Scientist: The target is the anaerobic ribonucleoside-triphosphate reductase-activating protein from unclassified Candidatus Dependentiae, possibly just one domain of it.

Target sequence: MHGYIARICTSFIDYPDHTSIAIYLSGCSLRCPHCQNKELWEKENGTLMSLDQVLQKVKEHPLADSVVFLGGEPTDQMDFLIALCKEITAKTDKTIVLYTGREYEVLPHDLLKSLSLIVCGPYRQELHVDAWPASTNQRVFKKEAGQWKS

Starting minibinder: NYAYPSPEIMRRLQELKDIGELFMHGKMSLKEYRKEARRLERENGKNPFFLRIYNHIMRIVERFIAQ

The predicted pose of the binder on its target:
């Protein structure tokens, strides 16, 4: 199974107080106004990578305690995203964070099973704040003791 | 009060992570790692964002040493 990946890098800011591997998936069908990642709208602006290739990159960083999925829209590659989350959960101790422009209520349960935190809703520049999350419309969901809380 | 780190602080945190991973992969000695980590803390430790991440990374490295 393969997915389109724009970049894999360290993030110190997308999961507060954590050191994360940020995985930017290319491809986005949302077309949000003032999108700051328009280069990620086209899937082909990324590189095709297998589950094993991405997992190896994740495992190379033992000082990252988590993986953060960002990019265009990670849920536009849903089967790959779910399969990759299952591999990370099975083969590492890293927690998983998702940024998605979609609403929490439409996310499949198989995806939710693997996640520890979700930032839902598109970035909206007119609602920008100098804080986390970066726009006031975004909702944060955190899994605590097996229950999602917002 | 949440404050984003400067590009310089992010570069120093990246350096801290890189040397820790070199150590954990057997590419740097524990003595060298500790020397460089102390230098980074001395130079950047007044920044609260740096210090929080520094302390978190050091806990992971200490756990690795103890295994």
């Amino acid at each position: 199974m393969h997915g389109y990946i724009a970049r894999i890098c360290t993030s110190f800011i997308d999961y507060p107080d954590h050191t994360s591997i940020a995985i930017y998936l290319s491809g986005c069908s949302l077309r949000c106004p003032h999108c700051q990642n328009k280069e990620l709208w086209e899937k082909e602006n990324g590189t095709l990578m297998s589950l094993d290739q991405v997992l190896q990159k994740v495992k190379e960083h033992p000082l990252a305690d988590s993986v953060v999925f960002l990019g265009g829209e990670p849920t536009d590659q849903m089967d790959f995203l779910i399969a990759l989350c299952k591999e990370i959960t099975a083969k590492t101790d890293k927690t998983i964070v998702l940024y998605t422009g979609r609403e929490y209520e439409v996310l499949p349960h198989d995806l939710l099973k693997s996640l520890s935190l979700i930032v839902c809703g598109p970035y909206r520049q007119e609602l920008h704040v100098d804080a986390w999350p970066a726009s006031t419309n975004q909702r944060v969901f955190k899994k605590e003791a097996g229950q999602w809380k917002s | 009060n949440y404050a984003y780190p400067s590009p310089e602080i992010m570069r120093r945190l990246q350096e801290l992570k890189d040397i820790g991973e070199l150590f954990m992969h057997g590419k740097m000695s524990l003595k060298e790692y500790r020397k460089e980590a102390r230098r980074l803390e001395r130079e950047n430790g007044k920044n609260p964002f740096f210090l929080r991440i520094y302390n978190h990374i050091m806990r992971i490295v200490e756990r690795f040493i103890a295994q």

Colleague: None of these binders has been made or tested, so every structure and outcome is a computed prediction.

Scientist: What happens with L13E+R52F? The binder's L13 rests against the target's F12, and its R52 forms a salt bridge with the target's D17.

Colleague: The pair is predicted to be very harmful, leaving no reliable binding pose. It puts a charge beside an aromatic ring and removes an acid's positive partner, and either could be responsible.

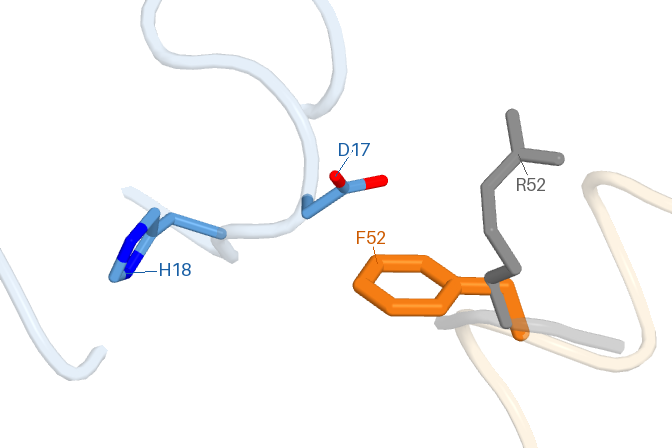
R52F near the target's D17 and H18, overlaid on the earlier pose, with the old side chain gray, the new one orange and target residues blue. Dashes in these pictures mark polar contacts in a single prediction; the text follows the consensus of the predictions, so the two can differ.

Scientist: How about Y2I+I60V? The binder's loop residue Y2 hydrogen-bonds to the target's I13 backbone and touches its P16 and W132. In helix 3, I60 meets the target's L63.

Colleague: This is also predicted to be very harmful. I2 only grazes the target's W132, while V60 still reaches L63. Lost loop contacts or thinner helix packing might matter, but the two can't be separated.

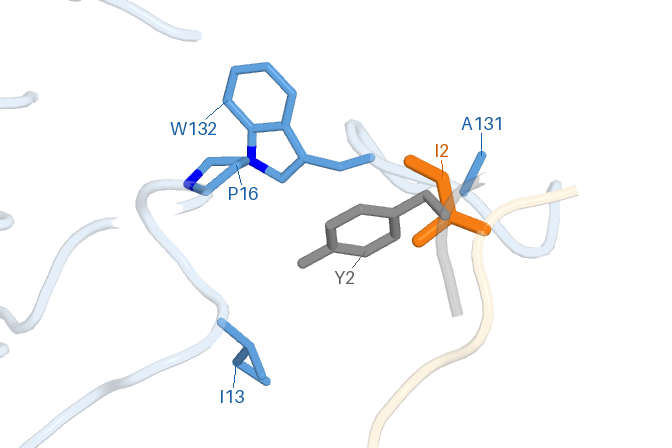
Y2I beside the target's I13, P16, A131 and W132.

Scientist: Y2F+K17A changes that tyrosine again. It also replaces K17 in the binder's helix 1, which hydrogen-bonds to the target's T10 and H61 and lies against T10, F12, T19 and L63.

Colleague: It is predicted to be harmless, with no real gain, so the starting binder remains the working design. F2 touches the target's I13 and W132, and A17 touches only F12. Apparently the hydrogen bonds of both old side chains are dispensable.

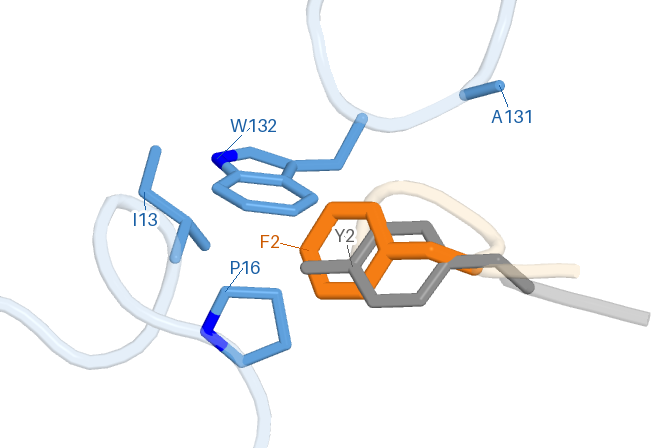
Y2F beside the target's I13, P16, A131 and W132.

Scientist: And Q14K+E21S, in helix 1? Q14 brushes the target's T10 and F12. E21 hydrogen-bonds to the target's H61 and the L63 backbone, and lies along H61, P62 and L63.

Colleague: The variant is predicted to be severely harmful, and no convincing pose emerges. Serine lacks glutamate's reach and charge, which may matter, though the added lysine could contribute.

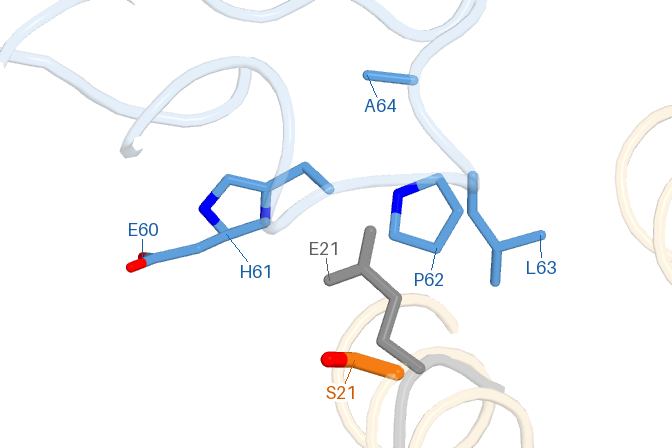
E21S by the target's E60 through A64, overlaid on the earlier pose.

Scientist: What of Y2L+I57M? Y2 still has its contacts with the target's I13, P16 and W132, and I57 in helix 3 sits against the target's L63.

Colleague: That is predicted to be helpful, and it becomes the working design. L2 only skims the target's D130 and A131, while M57 reaches F12. Flexible methionine may fit this hydrophobic patch better, though neither change is isolated. Since leucine also gives up the tyrosine's contacts, their loss alone seems a poor explanation for Y2I+I60V.

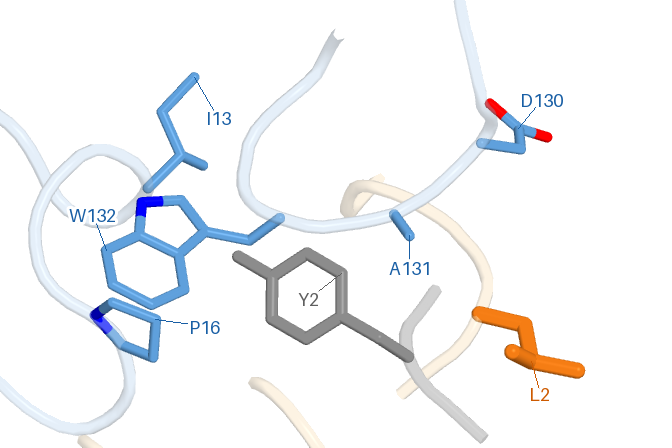
Y2L with the target's I13, P16, D130, A131 and W132.

Scientist: F49M+I53E alters two helix 3 residues that touch the target's F12, with I53 also meeting the target's D17. How does it fare?

Colleague: It is predicted to be very harmful, with no dependable pose. Glutamate would sit between a nonpolar ring and another acid, probably a poor setting, and losing the binder's phenylalanine may add to that.

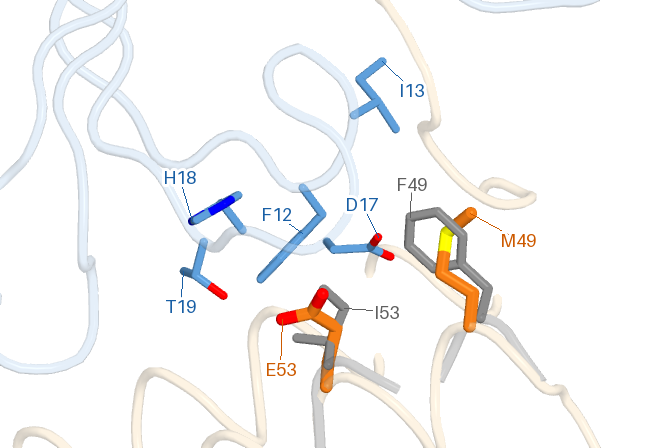
I53E and F49M near the target's F12, D17 and T19, overlaid on the earlier pose.

Scientist: Then F49K+V61E? F49 leans on the target's F12, and the binder's V61 on the target's L63.

Colleague: These are predicted to be harmful, though less drastically. K49 forms a salt bridge with the target's D17, and E61 hardly reaches L63. The binder's E21 also loses its hydrogen bond to the L63 backbone. The new ion pair seemingly can't repay the lost hydrophobic packing.

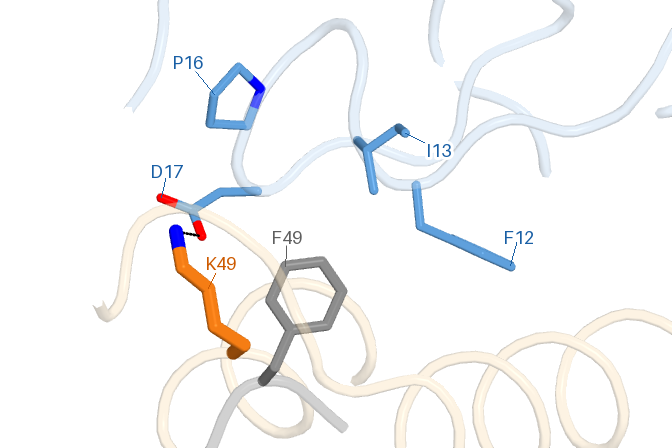
F49K with the target's F12, I13, P16 and D17.

Scientist: What about Y4L+E21L? The binder's Y4 lies on the target's I13, and E21 bonds to the target's H61 and L63 backbone.

Colleague: The combination is predicted to be highly harmful, and the pose becomes uncertain. Leucine's side chain can't accept hydrogen bonds at 21, and it offers less surface than tyrosine at 4. Either loss could count.

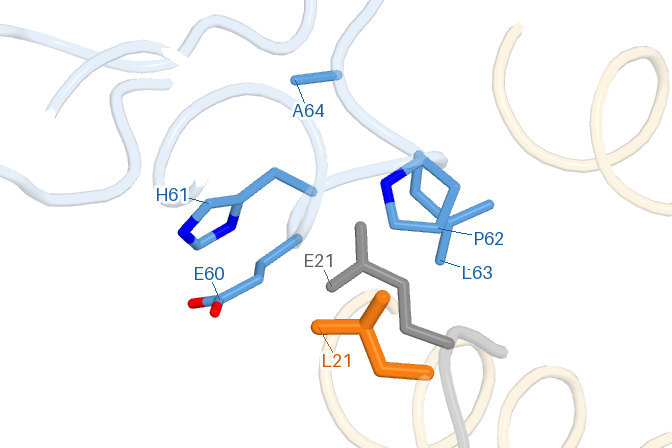
E21L beside the target's E60 through A64.

Scientist: In P5A+L51S, the binder's P5 touches the target's I13, while L51 in helix 3 has no consistent target contact. What follows?

Colleague: It is predicted to be very harmful. The binder adopts a different pose, with A5 just brushing the target's D130 and S51 still making no lasting contact. Proline may stiffen the loop, or leucine may support the binder's fold, but the contacts don't settle it.

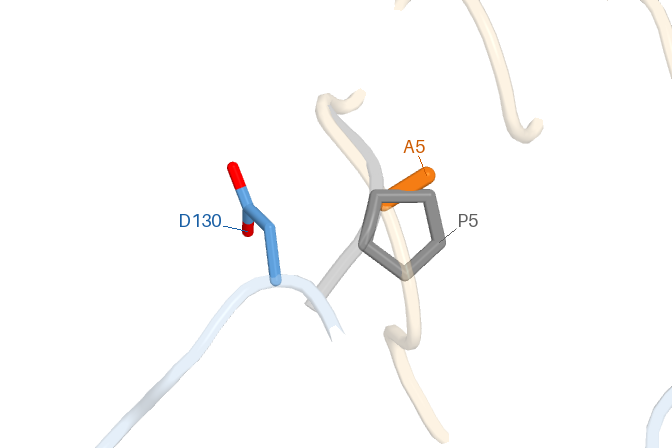
P5A near the target's D130, with the old binder overlaid on the new pose.

Scientist: And Q14Y+K17E? Q14 lightly touches the target's T10 and F12, while K17 hydrogen-bonds to the target's T10 and H61 and contacts T19.

Colleague: This pair is predicted to be strongly harmful, with no trustworthy pose. Alanine is tolerated at 17, so losing lysine is unlikely to be the cause. More plausibly, an acid is hard to bury there, or tyrosine crowds position 14.

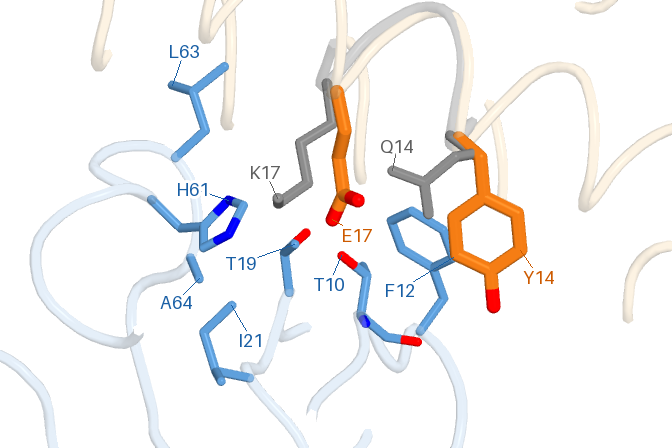
K17E and Q14Y near the target's T10, F12, T19 and H61, overlaid on the earlier pose.

Scientist: How does I53M+H56R do? I53 touches the target's F12 and D17, and H56, also in helix 3, hydrogen-bonds to the target's D65.

Colleague: It is predicted to be helpful, and both changes enter the working design. M53 keeps the old contacts and adds the target's H18 and T19. R56 forms a salt bridge with D65 and a hydrogen bond to the D17 backbone. Longer side chains probably cover more of this surface, and a positive charge complements its acids.

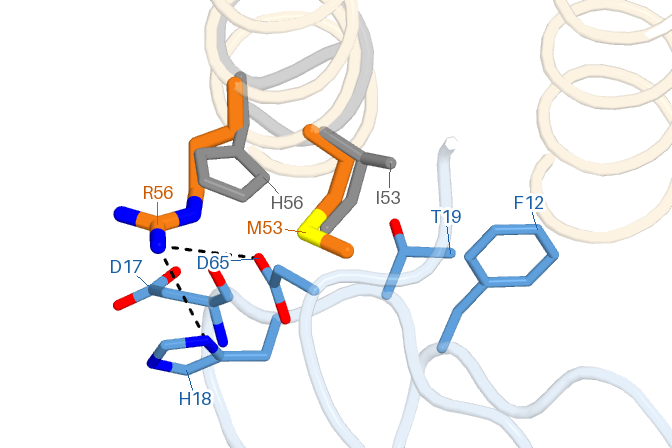
I53M and H56R with the target's F12, D17, H18, T19 and D65.

Scientist: What about G20T+M57W? G20 in helix 1 scarcely meets the target's L63, against which the binder's M57 now rests.

Colleague: They are predicted to be very harmful. T20 contacts the target's L63, and W57 touches F12, T19 and L63 and bonds to the L63 backbone. Yet the binder's K17 and E21 lose packing against the target's H61. The added bulk may push helix 1 out of place, so extra contacts need not mean a better fit.

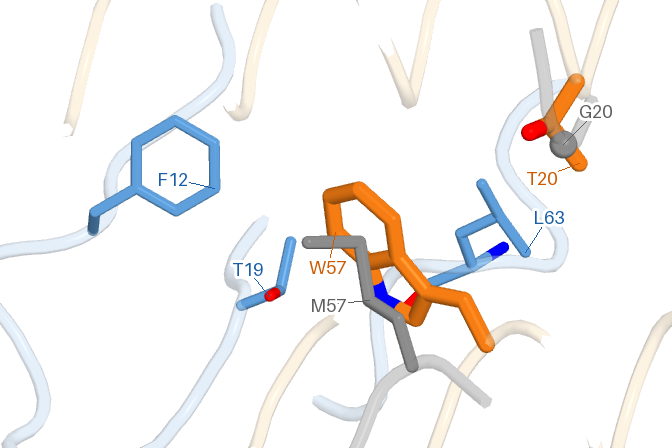
M57W and G20T around the target's F12, T19 and L63.

Scientist: K17F+R56H replaces the lysine bonded to the target's T10 and H61, and the arginine bonded to the target's D65 and D17 backbone. What is the result?

Colleague: The variant is predicted to be helpful and takes over as the working design. F17 nestles among the target's T10, F12, T19, L63 and A64. The restored H56 hydrogen-bonds to the target's T19, D65 and D17 backbone. A ring probably suits the largely nonpolar site at 17, though histidine may share the credit. Evidently the salt bridge at 56 isn't required.

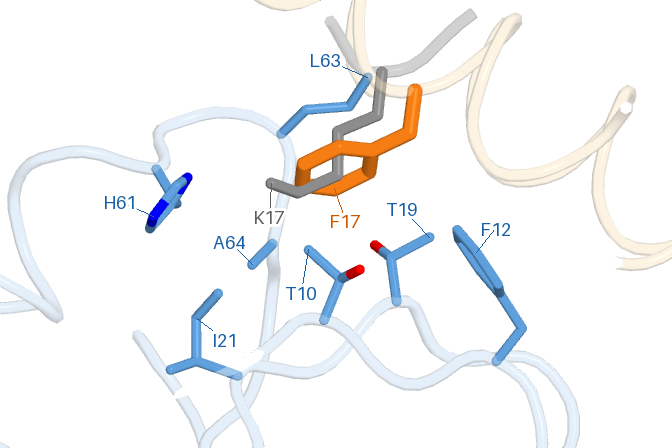
K17F among the target's T10, F12, T19, H61, L63 and A64.

Scientist: And L2G+M57P? The binder's L2 grazes the target's A131, while M57 now spans the target's F12, T19 and L63.

Colleague: That is predicted to be severely harmful. G2 makes no steady contact, P57 keeps only the target's L63, and the binder's Y4 loses its packing on the target's D130 through W132. Proline likely distorts helix 3, and glycine may loosen the loop.

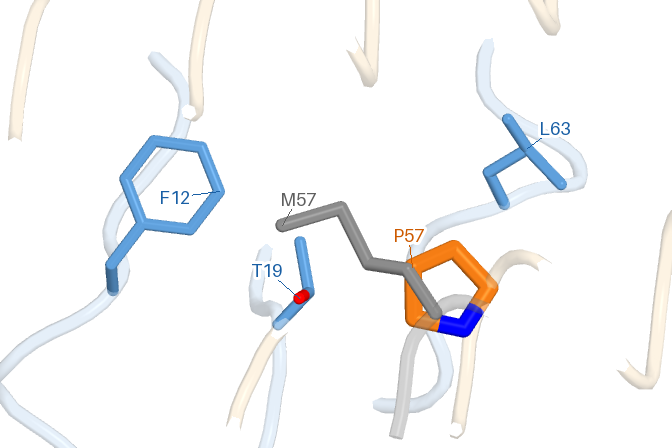
M57P beside the target's F12, T19 and L63.

Scientist: What does N1W+M24F do? The binder's N1 hydrogen-bonds to the target's W132 backbone, and M24 in helix 1 covers the target's P62 and L63.

Colleague: It is predicted to be harmful. W1 trades the hydrogen bond for packing on the target's P16 and W132, F24 keeps the same partners, and the binder's Y4 loses contact with the target's D130. A disturbed loop or a less adaptable side chain at 24 might explain it.

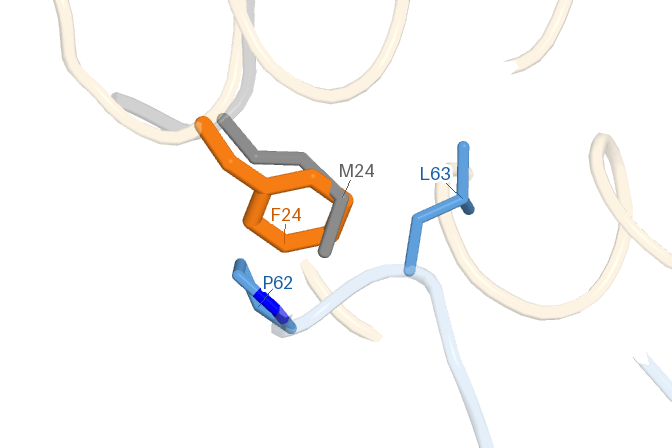
M24F against the target's P62 and L63.

Scientist: How about F17Y+E21D? F17 fills the site by the target's T10, F12, T19, L63 and A64, and E21 bonds to the target's H61 and L63 backbone.

Colleague: These are predicted to be harmless but no improvement, so the working design stands. Y17 keeps most of the packing and hydrogen-bonds to the target's H61, while the shorter D21 only brushes the target's E60 through L63. Tyrosine may take over the bond to H61, or keeping an acid at 21 may suffice.

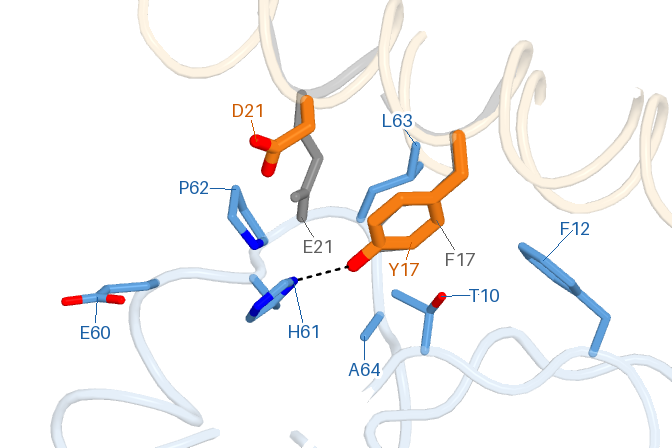
F17Y and E21D near the target's T10, F12 and E60 through A64.

Scientist: Which design comes out best overall?

Colleague: The one carrying Y2L+K17F+I53M+I57M, with histidine back at 56. It is predicted to be far better than the start, and its modelled interface is confident.

Final sequence: NLAYPSPEIMRRLQELFDIGELFMHGKMSLKEYRKEARRLERENGKNPFFLRMYNHMMRIVERFIAQ

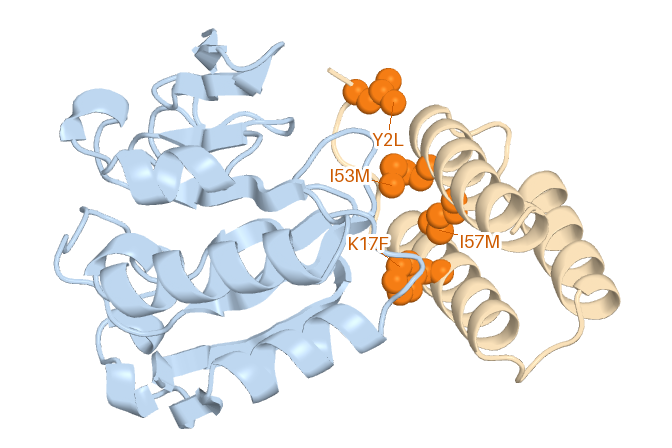
The final complex, with the target pale blue, the binder pale orange and side chains that differ from the start as orange spheres.

Scientist: So what does this target want from a binder?

Colleague: The predictions favor hydrophobic cover over the target's F12, T19 and L63. On the binder, that means an aromatic ring at 17, flexible methionines at 53 and 57, and retaining L13, M24, F49 and I60.

Around that core, they favor an acid at binder position 21 facing the target's H61, arginine at 52 for the target's D17, and histidine or arginine at 56 for its D65. The binder's N1, Y4 and P5 hold the loop against the target's I13 and D130 through W132.

Because the changes come in pairs, individual blame is uncertain. Still, the predictions argue against charges at the binder's nonpolar positions 13, 49, 53 and 61, an acid at 17, extra bulk at 20 and 57 together, and proline within helix 3.